Side-chain choices for a nanobody against a Chryseobacterium exonuclease domain

The target was an exonuclease domain-containing protein from the Chryseobacterium group, possibly just one domain of it. The site was a set of strands flanked by helical and loop residues.

Target sequence: MDFCAIDFETATHERHSACELGICVVENSQIVSTKTWLIKPPSFPYFNQRNIDVHGILPNDVKDAPTFDEIWYEVQEMMYGNLMIAHNASFDAGVLRSCLDYYGMFKPNLNYLCSIQVAKNPGIIFLNMV

Starting nanobody: QVQLVESGGGLVQAGGSLRLSCAASGIFVFFFRMAWYRQDPGKQRALVARITSSGITNYDDSVKGRFTISRDNAKNTVHLQMNSLKPEDTAVYYCNAIRGKPKENYWGQGTQVTVSS

Backbone model:
């Protein structure tokens, strides 16, 4: 099974506060490519302690990181044409949409499947962002 | 279902080395903050080393320069290279995987490390 798995980490409760994005490309049930971006969120230097406690990313880790708009085209290249799977598709889709809105960027049509929904229901739930 | 299975523990002389491994199934370690904890009898588990999903590491002061945490995404494993071992490193070591959306926290069963003088 071939897909592209994604996951965002956020600095605050704000959906546009992405501080990390991970992408992993899976072919025949094997990871064949991985890429991680640290991201300087708009809230920098402010991070919620509860978020830090979960993901371990500190403000100092992202002080020199690019902003989301600076990484978006590289991210989009990895996502393009792939079946996208997210552990919590509503969260990750929401973060992506909010980041694109924050920077005034065009929102592409991406297909998502939620791994949580797949685990609870054997049927695959197809999520369209457009 | 998620499983974390530790291996590589055992008995070693002071000054020696061990390499602990944690094999994960049901998750991709790439997307988790992974950690090694230790537990002494009658105490709560204490952080030894952690690695974030982006590869940022953090160590307890007592093990800095001697222990190295690493992740192998292709094998879906996490490792703890333990060098210059001391008798006070004797403990049960646990692999931990955590993420926050939704909150997920998984533990392995532990592996015993014993360092003789």
């Amino acid at each position: 099974m071939d897909f592209c798995a994604i996951d965002f980490e956020t600095a605050t409760h704000e959906r546009h506060s992405a501080c990390e994005l991970g992408i992993c490309v899976v072919e025949n049930s094997q990871i064949v490519s991985t890429k991680t971006w640290l991201i300087k969120p708009p809230s920098f230097p402010y991070f919620n302690q509860r978020n830090i406690d979960v993901h371990g990313i500190l403000p100092n880790d992202v002080k020199d990181a690019p902003t989301f708009d600076e990484i978006w085209y590289e991210v989009q290249e990895m996502m393009y044409g792939n079946l996208m799977i997210a552990h919590n598709a509503s969260f990750d889709a929401g973060v992506l949409r909010s980041c694109l809105d924050y920077y005034g960027m065009f929102k592409p049509n991406l297909n998502y499947l939620c791994s949580i929904q797949v685990a609870k229901n054997p049927g695959i739930i197809f999520l369209n962002m457009v | 279902q998620v499983q974390l299975v530790e291996s590589g523990g055992g008995l070693v002389q002071a000054g020696g080395s061990l390499r602990l491994s944690c094999a994960a199934s049901g998750i991709f370690v790439f997307f988790f903050r992974m950690a090694w904890y230790r537990q002494d009898p009658g105490k709560q588990r204490a952080l030894v080393a952690r690695i974030t999903s982006s590869g940022i590491t953090n160590y307890d002061d007592s093990v800095k320069g001697r222990f190295t945490i690493s992740r192998d995404n292709a094998k879906n494993t996490v490792h703890l290279q333990m060098n210059s071992l001391k008798p006070e490193d004797t403990a049960v070591y646990y692999c931990n995987a955590i993420r926050g959306k939704p909150k997920e926290n998984y533990w392995g069963q532990g592996t015993q490390v014993t360092v003789s003088s």

The site included the target's acidic D7, E9 and E20 and its nonpolar F3, C24, V26 and I31. Numbering ran sequentially along each chain, without an antibody scheme. All structures and binding changes came from a prediction model's assessment of each interface, and none was measured. Each variant was built on and compared with the running best, initially the starting nanobody.

The first variant combined F to L at position 31 in CDR1 with S to G at position 54 in CDR2. F31 had packed against target A5, D7 and C24, while S54 had hydrogen-bonded to target E20. Interaction was predicted to be strongly disfavoured. The model could not place the binder reliably, so neither substitution could be blamed individually.

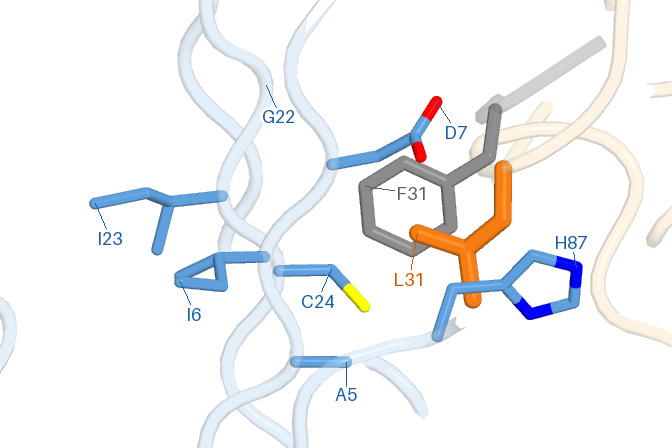
F to L at position 31 near target A5, D7 and C24, with the old side chain gray, the new one orange and target residues blue. The close-ups each come from a single predicted structure, whose polar contacts are dashed; only those that persist from model to model count as bonds in the text.

Next came S to R at position 53 in CDR2, where serine had hydrogen-bonded to target E20. Predicted affinity rose, and this became the running best. Arginine formed salt bridges with target D7, E9 and E20 and a hydrogen bond to the D7 backbone, while binder S54 gained one to target T36. A long, positive side chain probably suited these clustered carboxylates.

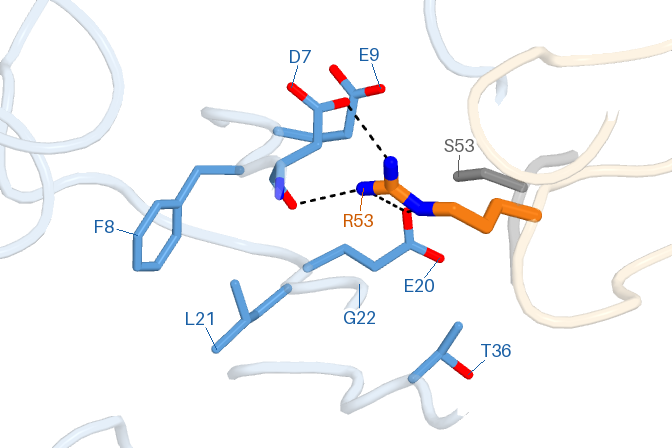
S to R at position 53, with target D7, E9 and E20.

S to D at position 54 replaced a serine that hydrogen-bonded to target E20 and T36 and rested against L38. Recognition was expected to continue about unaltered, and serine stayed. Aspartate kept the T36 bond and added packing, which may have offset putting a negative charge beside E20.

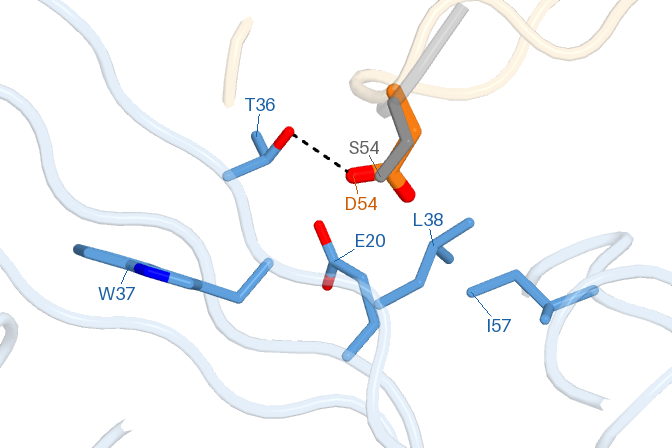
S to D at position 54, with target E20, T36 and L38.

Another variant paired R to Q at position 53 with R to V at position 99 in CDR3. Both arginines had formed salt bridges with target D7. The modelled binder gripped the target worse. Q53 only grazed the site, and V99 merely kept a contact with target H87. Losing both charges was the likely cause.

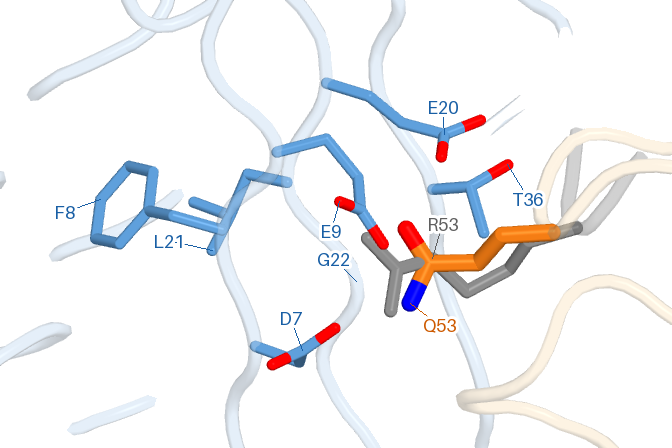
R to Q at position 53, with target D7, E9 and E20.

S to N at position 54 came with G to H at position 100 in CDR3. The serine had bonded to target E20 and T36, and the glycine had brushed target V54. Predicted interaction was disfavoured. H100 settled against V54, but N54 packed without hydrogen bonds, a loss that may have outweighed the added contact.

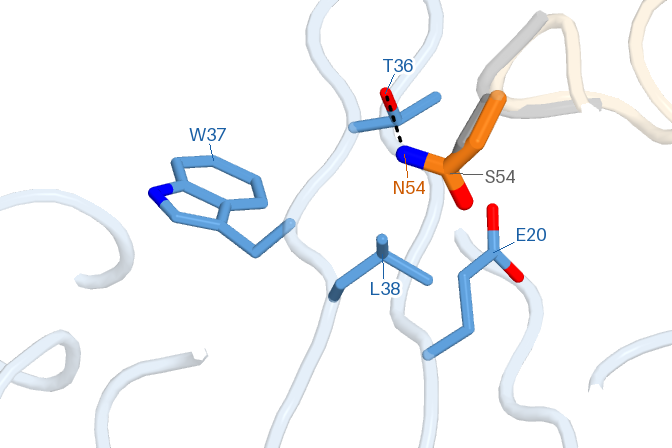
S to N at position 54, with target E20, T36 and L38.

F to P at position 31 and R to T at position 53 replaced the ring on target A5, D7 and C24 and the arginine among the carboxylates. Computed affinity fell sharply. The binder shifted, with P31 touching only D7 and T53 making just a hydrogen bond to E20. Lost packing and lost charge probably both mattered.

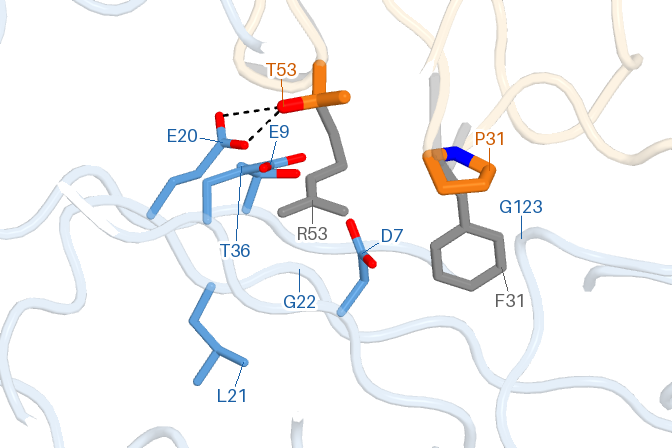
R to T at position 53 and F to P at position 31, with target D7, E9 and E20.

The next variant combined R to N at position 53, R to M at position 99 and K to M at position 101 in CDR3. The arginines had paired with target D7, and the lysine had lain against target F91. Recognition was predicted to deteriorate greatly. No dependable binding arrangement emerged, plausibly because three positive charges had been removed opposite an acidic surface.

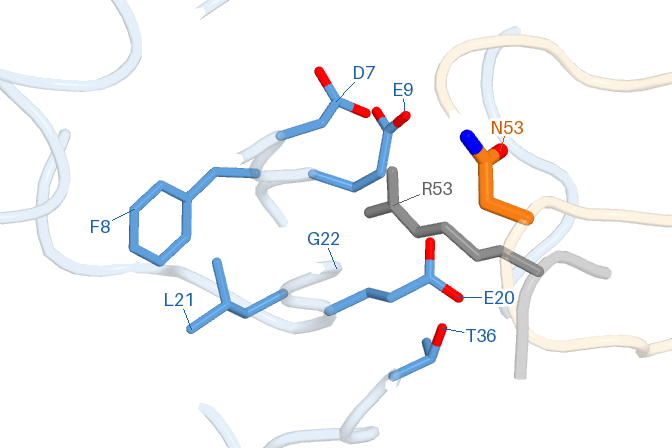
R to N at position 53, with target D7, E9 and E20.

F to M at position 28 in CDR1 was tried with S to R at position 54. The ring had touched target I31, and the serine had bonded to target E20 and T36. The modelled grip was far worse. The binder's placement was too uncertain for contacts to explain why.

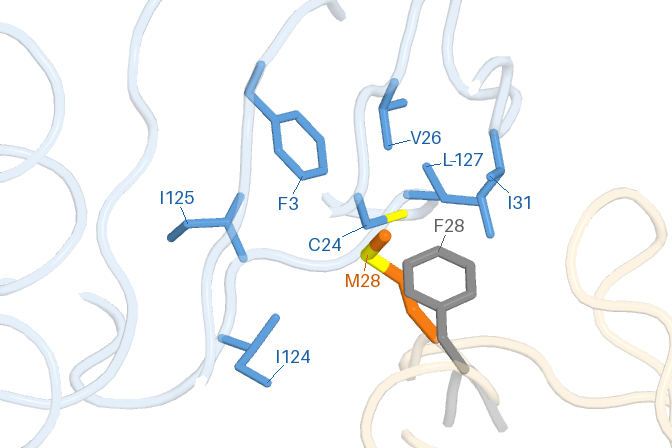
F to M at position 28, with target F3, V26 and I31.

In CDR3, P to D at position 102 accompanied E to L at position 104. Proline had packed on target H87 and I116, and glutamate had hydrogen-bonded to H87. Interaction was predicted to be favoured, and both substitutions were carried forward. D102 took over bonding to H87, while L104 made no consistent contact. The binder shifted, and its R53 lost target E9, but its K101 gained a salt bridge to target D7 and a hydrogen bond to the F8 backbone. That repositioning may have supplied the gain.

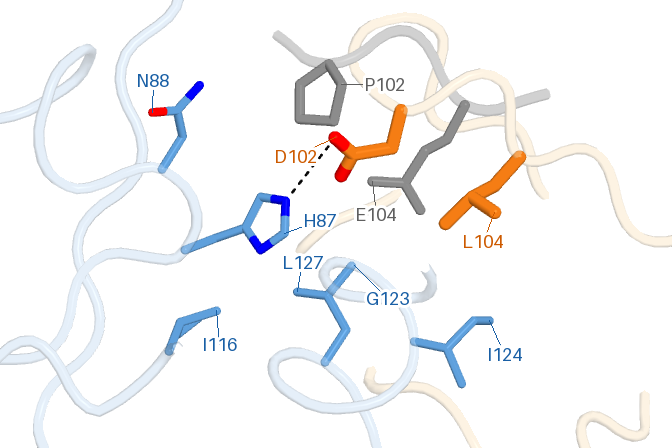
P to D at position 102 and E to L at position 104, with target H87, I116 and L127.

I to Y at position 27 in CDR1 was paired with K to M at position 101. Isoleucine had hardly reached target N128, whereas lysine held target D7 and F8. Predicted affinity fell. The binder moved, with Y27 against target F126 and M101 against V54 and F91. These nonpolar contacts apparently did not make up for the lysine's bonds.

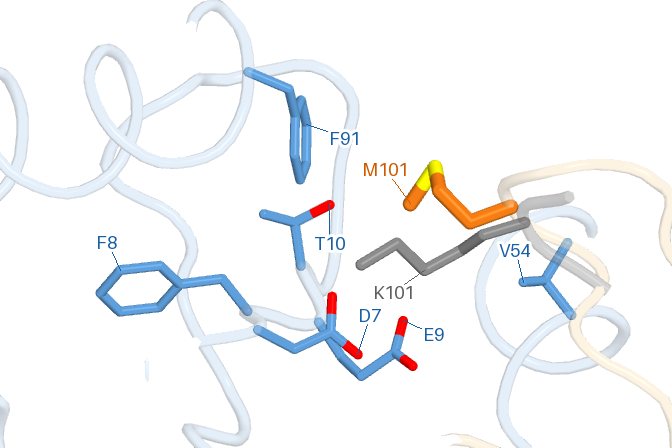
K to M at position 101, with target D7, F8, V54 and F91.

Then came F to I at position 28 with R to K at position 99. The ring had covered target V26 and I31, and the arginine had paired with target D7. Recognition was expected to deteriorate. K99 kept the salt bridge, but I28 touched target C24 and F126 instead, and binder D102 came close to the like-charged D7. Altered packing or repulsion could have been responsible.

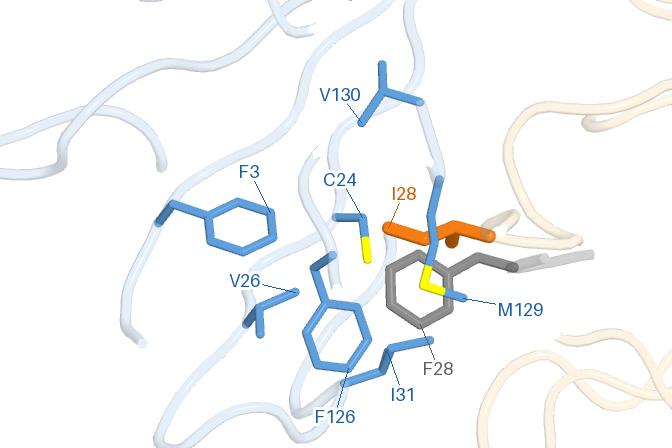
F to I at position 28, with target C24, V26, I31 and F126.

K to L at position 101, on its own, replaced the lysine bonded to target D7 and F8. The binder was predicted to grip far worse. Leucine simply rested on target F91. As with methionine, the likely problem was a side chain unable to supply a charge or donate a hydrogen bond.

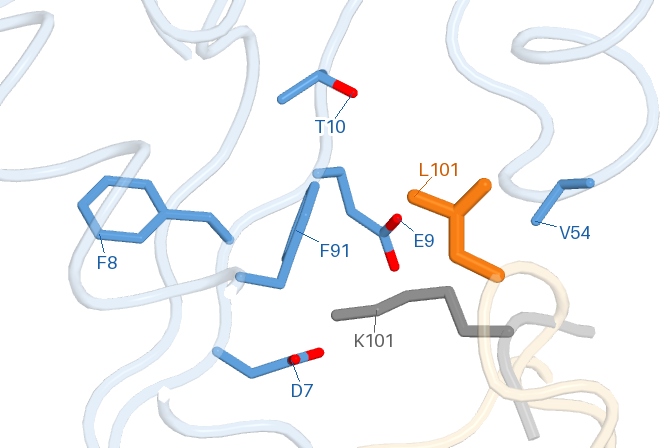
K to L at position 101, with target D7, F8 and F91.

R to I at position 33 in CDR1 came with G to K at position 100. Arginine had hydrogen-bonded to the target's D53 backbone and packed on H55, while glycine had skimmed target V54. Modelled interaction was favoured, making this the running best. I33 kept the H55 contact, and K100 took over the backbone bond while packing on V54. Binder R53 and K101 both gained salt bridges to target E9. The pair seemed to share the old arginine's work, though neither was tested alone.

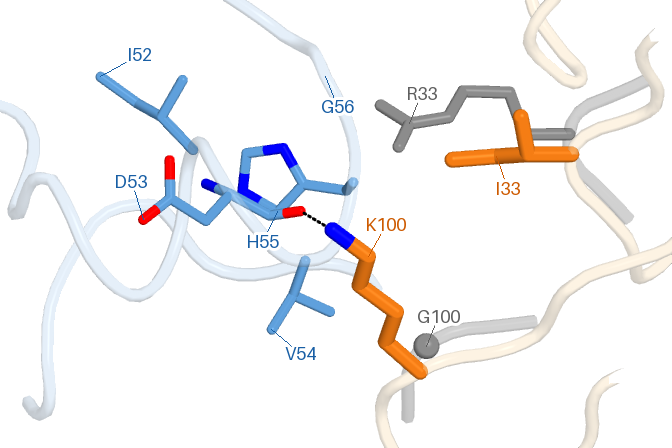
R to I at position 33 and G to K at position 100, with target D53, V54 and H55.

A further variant combined F to W at position 28, V to I at position 29 in CDR1 and N to K at position 58 in CDR2. F28 had touched target I31 and F126, and the other two had no stable contacts. Predicted affinity rose, and all three were kept. W28 spanned target F3, V26 and I31, while I29 and K58 still made no lasting contact and binder R53 lost target E9. The larger ring plausibly covered this nonpolar patch better, but its contribution was not isolated.

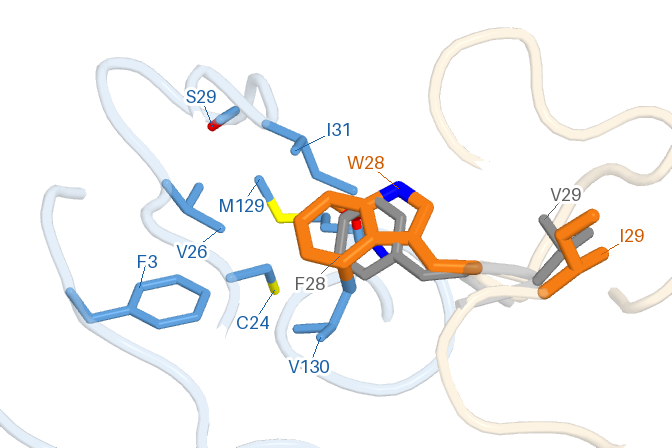
F to W at position 28 and V to I at position 29, with target F3, V26 and I31.

W to I at position 28 was combined with I to D at position 98 in CDR3 and R to K at position 99. Tryptophan had covered target F3, V26 and I31, I98 had no regular partner, and arginine had paired with target D7. Recognition was predicted to deteriorate. K99 kept its salt bridge and D98 found no steady partner, while I28 touched only target L127. Leaving the nonpolar patch was a plausible cause, although both variants with I28 also carried K99.

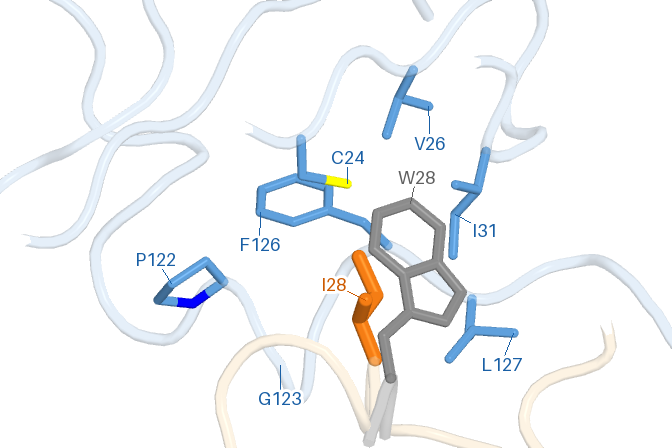
W to I at position 28, with target V26, I31 and L127.

The best design overall was the variant that introduced W28, I29 and K58, retaining R53, D102, L104, I33 and K100. Its interface was confidently modelled, and it was predicted to bind far better than the start.

Final nanobody: QVQLVESGGGLVQAGGSLRLSCAASGIWIFFFIMAWYRQDPGKQRALVARITRSGITKYDDSVKGRFTISRDNAKNTVHLQMNSLKPEDTAVYYCNAIRKKDKLNYWGQGTQVTVSS

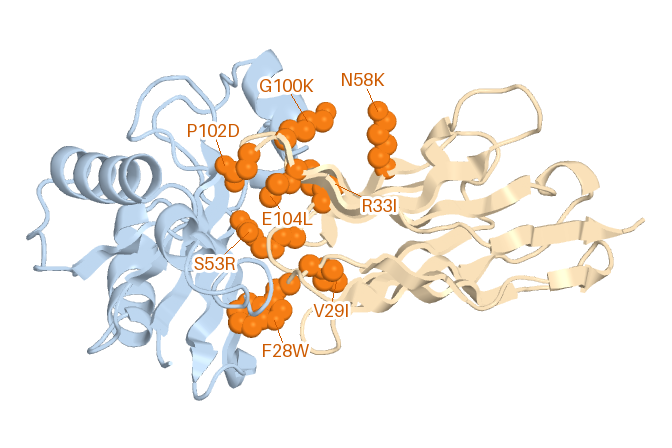
The whole final complex, with the target pale blue, the binder pale orange and side chains differing from the start as orange spheres.

The predictions favoured long, positive side chains facing target D7, E9 and E20. The clearest evidence was for binder R53 and K101, with R99 also bridging to D7. They also favoured aromatic CDR1 residues on the strands: W28 over target F3, V26 and I31, F31 over A5 and C24, and the never-varied F30 beside G22 and I23. Around this core, position 54 suited a small residue able to hydrogen-bond, I33 with K100 covered target D53 to H55, and D102 with L104 suited the region around target H87 and L127.

The predictions argued against swapping R53 or K101 for neutral residues. They also disfavoured giving up the rings at 28 and 31, though those were only changed alongside other substitutions. Extra positive charge was no general remedy, since the variant carrying arginine at 54 fared far worse.